# Mutating a nanobody against riboflavin synthase

An arginine on a strand of riboflavin synthase, from Actinomycetes, meets the starting nanobody in three ways: through a salt bridge, a hydrogen bond and a nearby positive charge. The rest of the site mixes polar side chains with leucine, isoleucine and proline. All structures here are predicted, and every verdict on binding is computed from their interfaces rather than measured.

Target: MQGHIDGTATLLTVTPGGAWRVLRFSLPPEAAPLVTDKGSIAVDGVSLTVSAISPAEAPEQWFEVSLIPETLAATTLGGRAIGDRVNIETDILARHVERMLALRGVAEARA

Starting nanobody: DVQLQASGGGSVQAGGSLRLSCVASQNISTFVGMGWYRQVPGSQRERVALINSYGIDYAGSVEGRFTISRDNAKNSIYLQMNNLKPEDSAVYYCRAIDYDDYWGQGTQVTVSS

Here is the predicted structure of the unmutated complex.
Amino acid sequence: MQGHIDGTATLLTVTPGGAWRVLRFSLPPEAAPLVTDKGSIAVDGVSLTVSAISPAEAPEQWFEVSLIPETLAATTLGGRAIGDRVNIETDILARHVERMLALRGVAEARA
Amino acid sequence: DVQLQASGGGSVQAGGSLRLSCVASQNISTFVGMGWYRQVPGSQRERVALINSYGIDYAGSVEGRFTISRDNAKNSIYLQMNNLKPEDSAVYYCRAIDYDDYWGQGTQVTVSS
Repeated sequence: MQGHIDGTATLLTVTPGGAWRVLRFSLPPEAAPLVTDKGSIAVDGVSLTVSAISPAEAPEQWFEVSLIPETLAATTLGGRAIGDRVNIETDILARHVERMLALRGVAEARA
Repeated sequence: DVQLQASGGGSVQAGGSLRLSCVASQNISTFVGMGWYRQVPGSQRERVALINSYGIDYAGSVEGRFTISRDNAKNSIYLQMNNLKPEDSAVYYCRAIDYDDYWGQGTQVTVSS
């Protein structure tokens, strides 16, 4: 990961499922276009797969990750409580796509 | 900026009740969440209760005794604290969650045995 955060997220819900946990985090507006279902996101430096994401039109944007027991034990994520803030970093490929779309928008406006 | 004014603290005997109020300077429906935290000198702030659009979460030590509620029309949240114990004595802080954190000044709760 590049080390710089793309924002902060807040833990909104924790859904226990036996040995697993599903954590739902808020998604700040700047990061929302850069996060997608099944994509990669780093949460407090831990690289995770997005297991669910809010619909694009939802007034409150969020994403979910599913954590196995080993990740809960080996990282600070196992100790997080609802309301805790975490740093997030988006995938570099998503940043490239955002850049490409911005350049396409400029080209279309000039046409 | 966002200002939060907490009130309702005071002194009470064990087993008693208090109700805390927190009024925000802006529409609270725009926050990601709001809640109450407490701090005893020399310790970290600890979560007491949090309310967001998905539900309510309580610390285990207060569950069943404390109730958080929200009144969007009054830009306020409340904490009803019943069956108070000496270990509930702390400064209670209101928090509003957005992209930044906003904190009230705190209100002292003292429970004597």

Numbering runs sequentially along each chain and follows no antibody scheme. In the binder's CDR2, N52 and S53 form hydrogen bonds while L50, Y54 and D57 provide packing. In CDR3, R95 bonds to the backbone of target G83, I97 rests on target T10, and Y99 and D101 engage the target arginine, R85. Each variant is compared with the template, the best design so far.

## S53F and D57G

This CDR2 pair comes out far behind in the prediction. In the template, S53 hydrogen-bonds to target E60 and D57 lies against target I82. Phenylalanine has no hydroxyl for that bond, and glycine has no side chain to pack. Either loss could matter, but the variant cannot be placed reliably on the target.

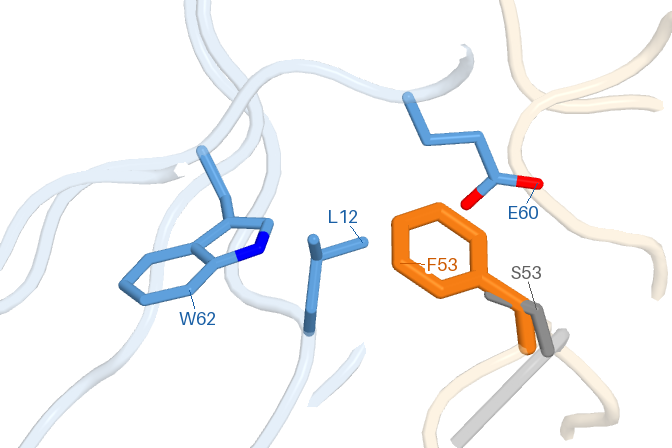
S53F overlaid on the template pose, with the old side chain in gray, the new one in orange, and target L12, E60 and W62 in blue. Here and below, any dashes link polar atoms that lie close in one sampled model; the text follows the consensus of the predictions, so the two can differ.

## N52R and D57E

By the model, this variant is much less likely to bind. Binder N52 normally hydrogen-bonds to the backbone of target L12, and arginine may be too long to do so. Glutamate keeps the charge beside target I82 but adds length. Without a dependable pose, both explanations remain tentative.

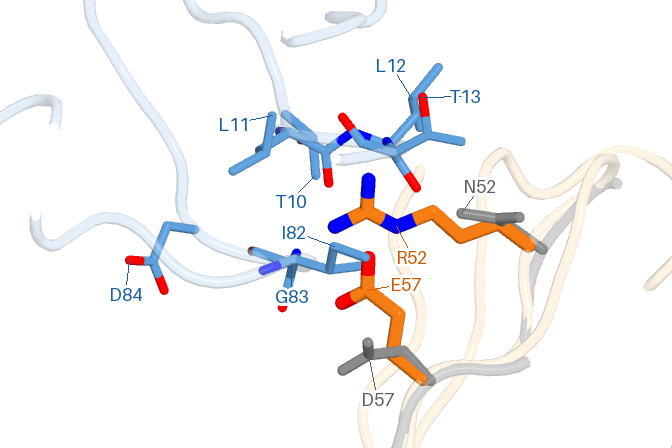
N52R and D57E overlaid on the template pose near target L11, L12, T13 and I82.

## D57E and Y99F

These two conservative mutations are predicted to be damaging. Binder Y99 lies against target P28 and P29 and bonds to R85 through its backbone. Phenylalanine could in principle do both, and glutamate could still reach target I82. The variant's placement is uncertain, and the old contacts offer no clear explanation.

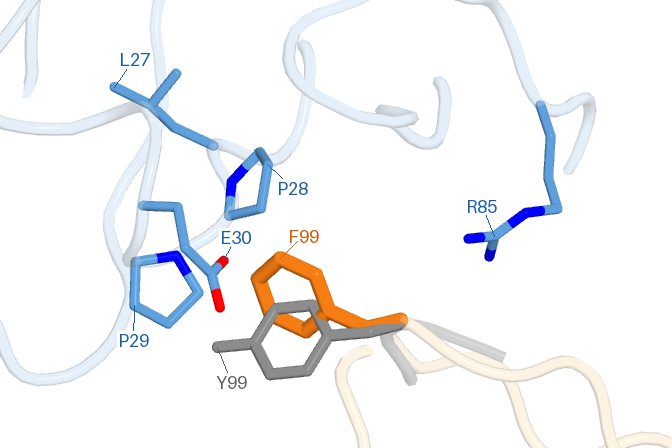
Y99F superimposed on the template beside target P28, P29 and R85.

## N52Y and Y99W

The prediction puts this variant far behind. Tyrosine replaces the compact amide that bonds to the target L12 backbone, while tryptophan enlarges the ring beside target P28 and P29. Crowding is plausible at either position, though no trustworthy pose emerges to show it.

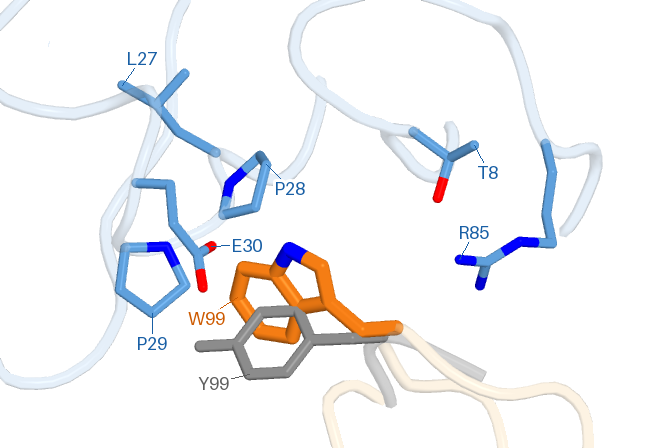
Y99W overlaid on the template pose near target P28, P29, E30 and R85.

## Y54F and D98N

This variant comes out ahead in the prediction. In CDR2, F54 keeps the tyrosine's packing against target L12, T13 and R24 and adds W62. Losing the hydroxyl may let the ring settle better among leucine, tryptophan and the hydrocarbon part of arginine. In CDR3, position 98 loses its charge but only grazes target R85 before and after. The contacts point toward F54, although its effect is not isolated. Both mutations enter the template.

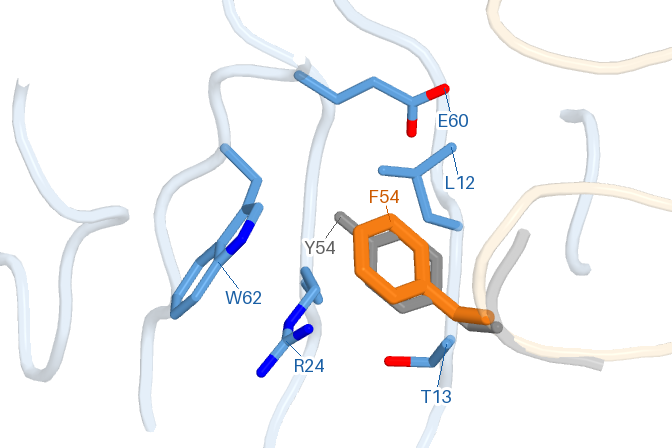
Y54F among target L12, T13, R24, E60 and W62.

## S53N and F54Y

Together, these CDR2 mutations are predicted to be severely damaging. Asparagine can donate a hydrogen bond, but its longer reach may not suit the serine's link to target E60. Tyrosine returns a hydroxyl to the ring that touches target W62. The model finds no convincing pose, so the two effects stay unresolved.

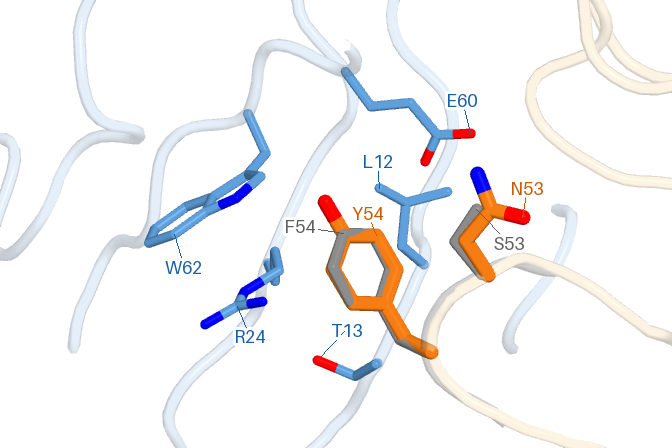
S53N and F54Y superimposed on the template near target L12, R24, E60 and W62.

## V32I and G55L

By the model, this pair makes the nanobody more likely to bind. In CDR1, V32 only brushes target L12 and S26, whereas the longer I32 packs against S26. In CDR2, G55 has no lasting contact, but L55 reaches target T13 and I82. Both mutations add hydrocarbon that probably fills unused space, and both are carried forward.

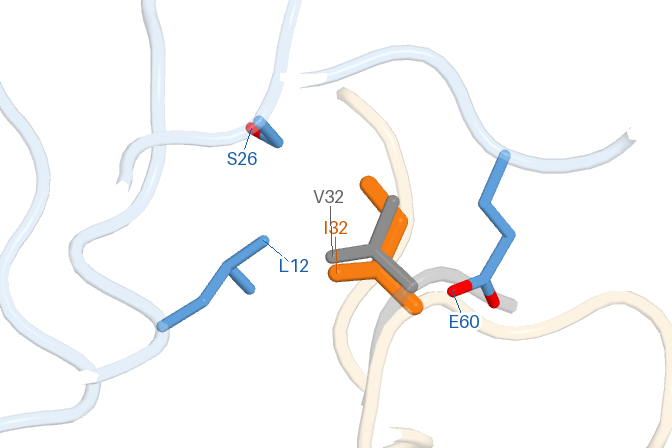
V32I beside target L12, S26 and E60.

## L50G and S53E

This variant falls far behind the template in the prediction. Glycine removes the CDR2 leucine that rests on target I82. Glutamate replaces the hydrogen-bond donor facing target E60 with a like charge, which probably repels it. No reliable pose is available to check that reading.

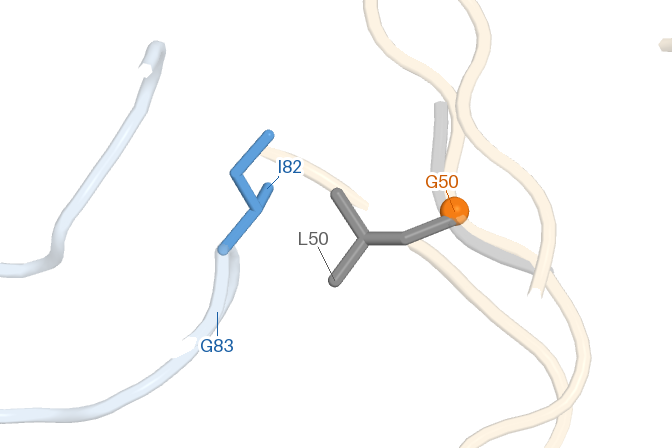
L50G overlaid on the template pose beside target I82 and G83.

## I32L and Y99H

The model rates this variant less likely to bind. Binder L32 keeps the contact with target S26 and adds E60. H99 retains the backbone bond to target R85 and the packing against P29, but loses P28. The smaller, more polar ring may cover the proline pair less well, though the change of shape at position 32 could also contribute.

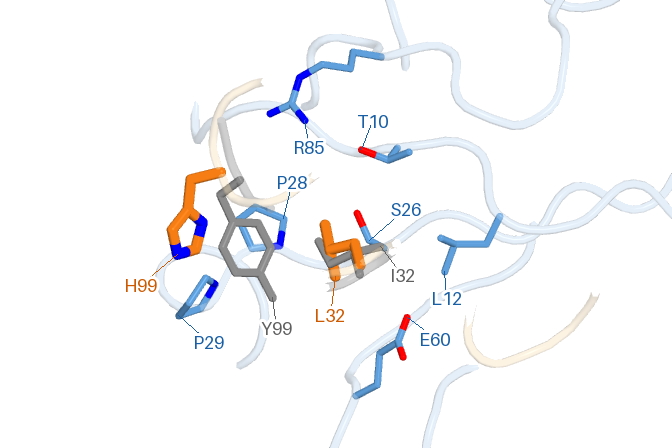
I32L and Y99H with target S26, P28, P29, E60 and R85.

## G33L and L50N

This combination is predicted to be advantageous. In CDR2, position 50 trades packing against target I82 for a hydrogen bond to its backbone, which a leucine side chain cannot make. In CDR1, L33 lightly touches target T10, L11, I82 and G83, where glycine has no steady contact.

Elsewhere, binder framework residue R47 gains packing against target A81, and I32 loses its packing against target S26. The new bond and a small shift in seating may explain the gain, but neither mutation can take sole credit. Both join the template.

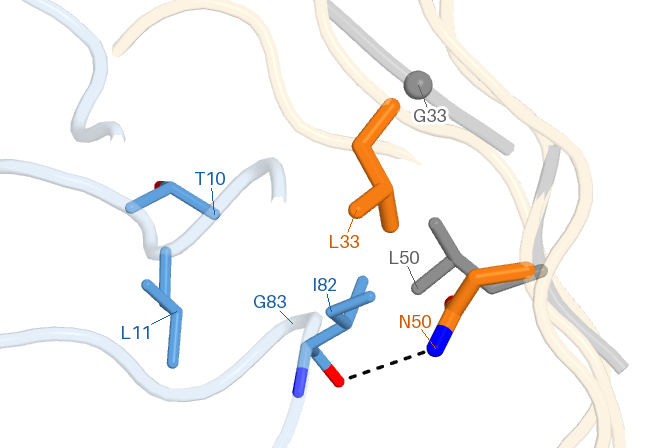
G33L and L50N near target T10, L11, I82 and G83.

## R95K and Y99W

With these CDR3 mutations, binding is much less likely by the model. R95 bonds to the target G83 backbone despite sitting near the positive R85. Lysine keeps that like charge while giving up the guanidinium group's bonding geometry. Tryptophan may also fit poorly against target P28 and P29. The variant's pose is too uncertain to confirm either idea.

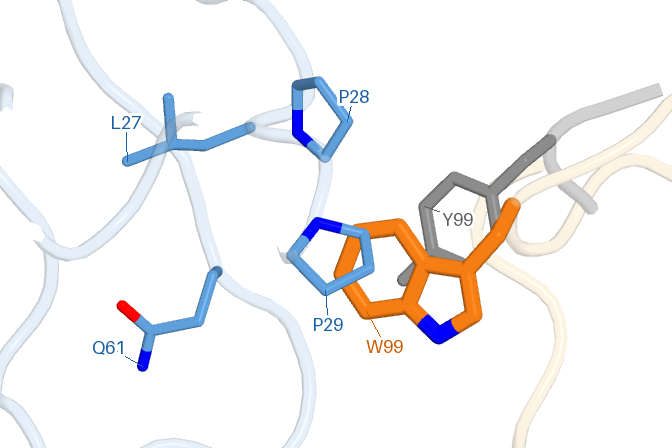
Y99W with target L27, P28, P29 and Q61.

## I32E and L33F

The prediction leaves this CDR1 pair far behind. In the current template, I32 lies against target E60, so glutamate would bring two negative charges together. Phenylalanine may be too bulky where L33 skims target T10, L11, I82 and G83. These are inferences from the template, as the variant has no well-defined placement.

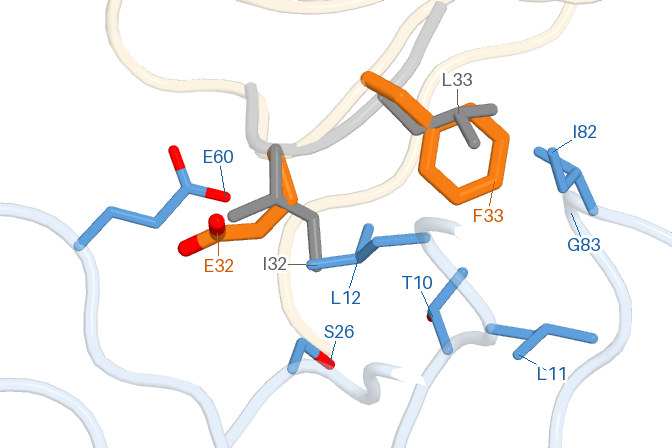
I32E and L33F overlaid on the template pose near target T10, S26, E60 and I82.

## L33I and D101S

These mutations are predicted to be strongly damaging. Isoleucine branches closer to the backbone than leucine, which may disturb CDR1 even though L33 makes only glancing contacts. Serine shortens and neutralizes binder D101, which in this template packs against the positive target R85. No dependable pose shows which matters more.

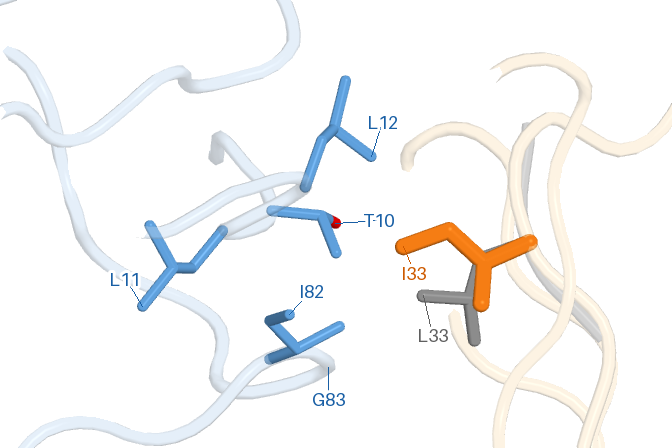
L33I superimposed on the template beside target T10, L11, I82 and G83.

## F54Y and L55I

By the model, this variant is far less likely to bind. Template F54 packs against target L12, T13, R24, E60 and W62, but Y54 holds no steady contact. I55 keeps target I82 and loses T13. The hydrogen bonds from binder N52 to target L12 and from binder S53 to target E60 also disappear.

An added hydroxyl and a shifted branch seem enough to unseat much of CDR2. Tyrosine does pack in the starting design, so its fit probably depends on the surrounding residues.

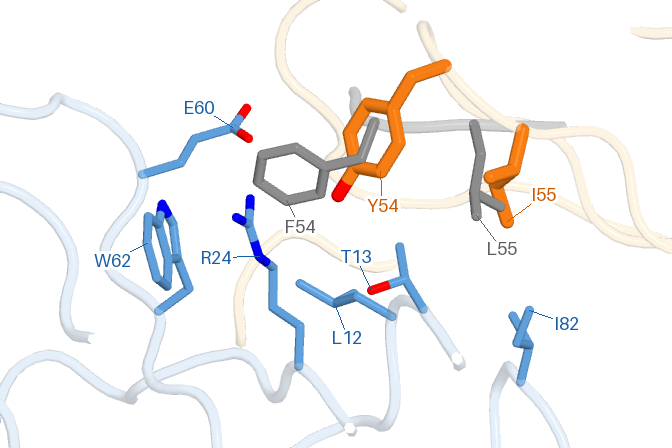
F54Y and L55I among target L12, T13, R24, W62 and I82.

## N52S and D100P

This pair trails far behind in the prediction. S52 loses the bond to the target L12 backbone, perhaps because serine is too short. Nearby, S53 loses its bond to target E60, and F54 leaves target L12 and R24. Position 100 still only grazes target R85, although proline could reshape CDR3. Binder I32 gains packing against target L12, and Y99 gains bonds to target S26 and the T8 backbone, but these apparently do not compensate.

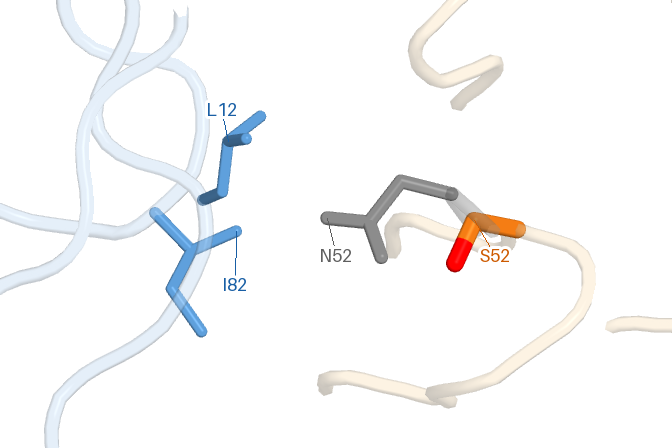
N52S beside target L12 and I82.

## N52V and D101W

The model predicts heavy damage from this pair. Valine's side chain cannot hydrogen-bond to the target L12 backbone, and tryptophan puts a large neutral ring where aspartate complements target R85. Either could be costly, but no credible pose is found.

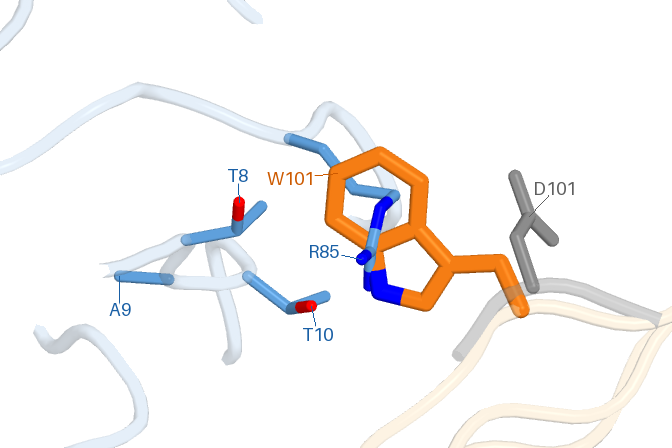
D101W overlaid on the template pose near target T8, A9, T10 and R85.

## The final design

The best design carries V32I, G33L, L50N, Y54F, G55L and D98N. It comes out far ahead of the starting nanobody in the prediction, and its interface is modelled with moderate confidence.

Final nanobody: DVQLQASGGGSVQAGGSLRLSCVASQNISTFILMGWYRQVPGSQRERVANINSFLIDYAGSVEGRFTISRDNAKNSIYLQMNNLKPEDSAVYYCRAINYDDYWGQGTQVTVSS

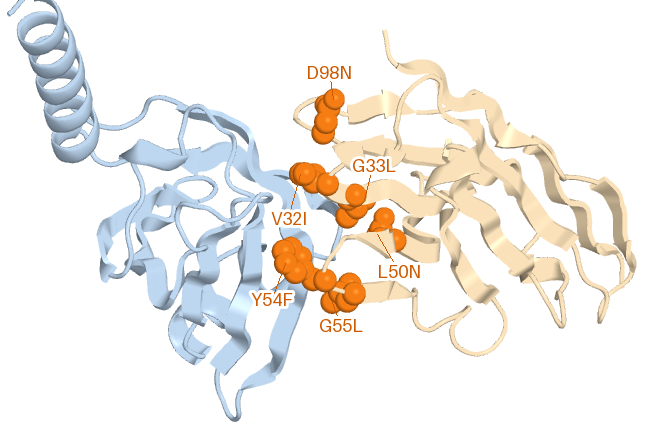
The final complex, with the target in pale blue, the binder in pale orange and the side chains that differ from the start as orange spheres.

## What this target wants from a binder

The predictions favor a CDR2 that combines compact polar side chains with nonpolar packing. N50 and N52 bond to the target backbone at I82 and L12, and S53 bonds to target E60. Beside them, phenylalanine at 54 covers the patch around target L12, R24 and W62, leucine at 55 spans target T13 and I82, and D57 also rests on I82.

In CDR1, the favored pair is aliphatic, I32 and L33. CDR3 keeps R95 for the target G83 backbone, I97 for T10, Y99 for the proline pair and R85, and an acidic D101 against R85.

The predictions disfavor variants that replace N52, S53, D57, Y99 or D101, restore the hydroxyl at 54, place an acid beside target E60, or cut a side chain on target I82 down to glycine. Since all mutations come in pairs, these preferences are best supported where several variants agree, as at binder positions 52, 53, 54 and 99.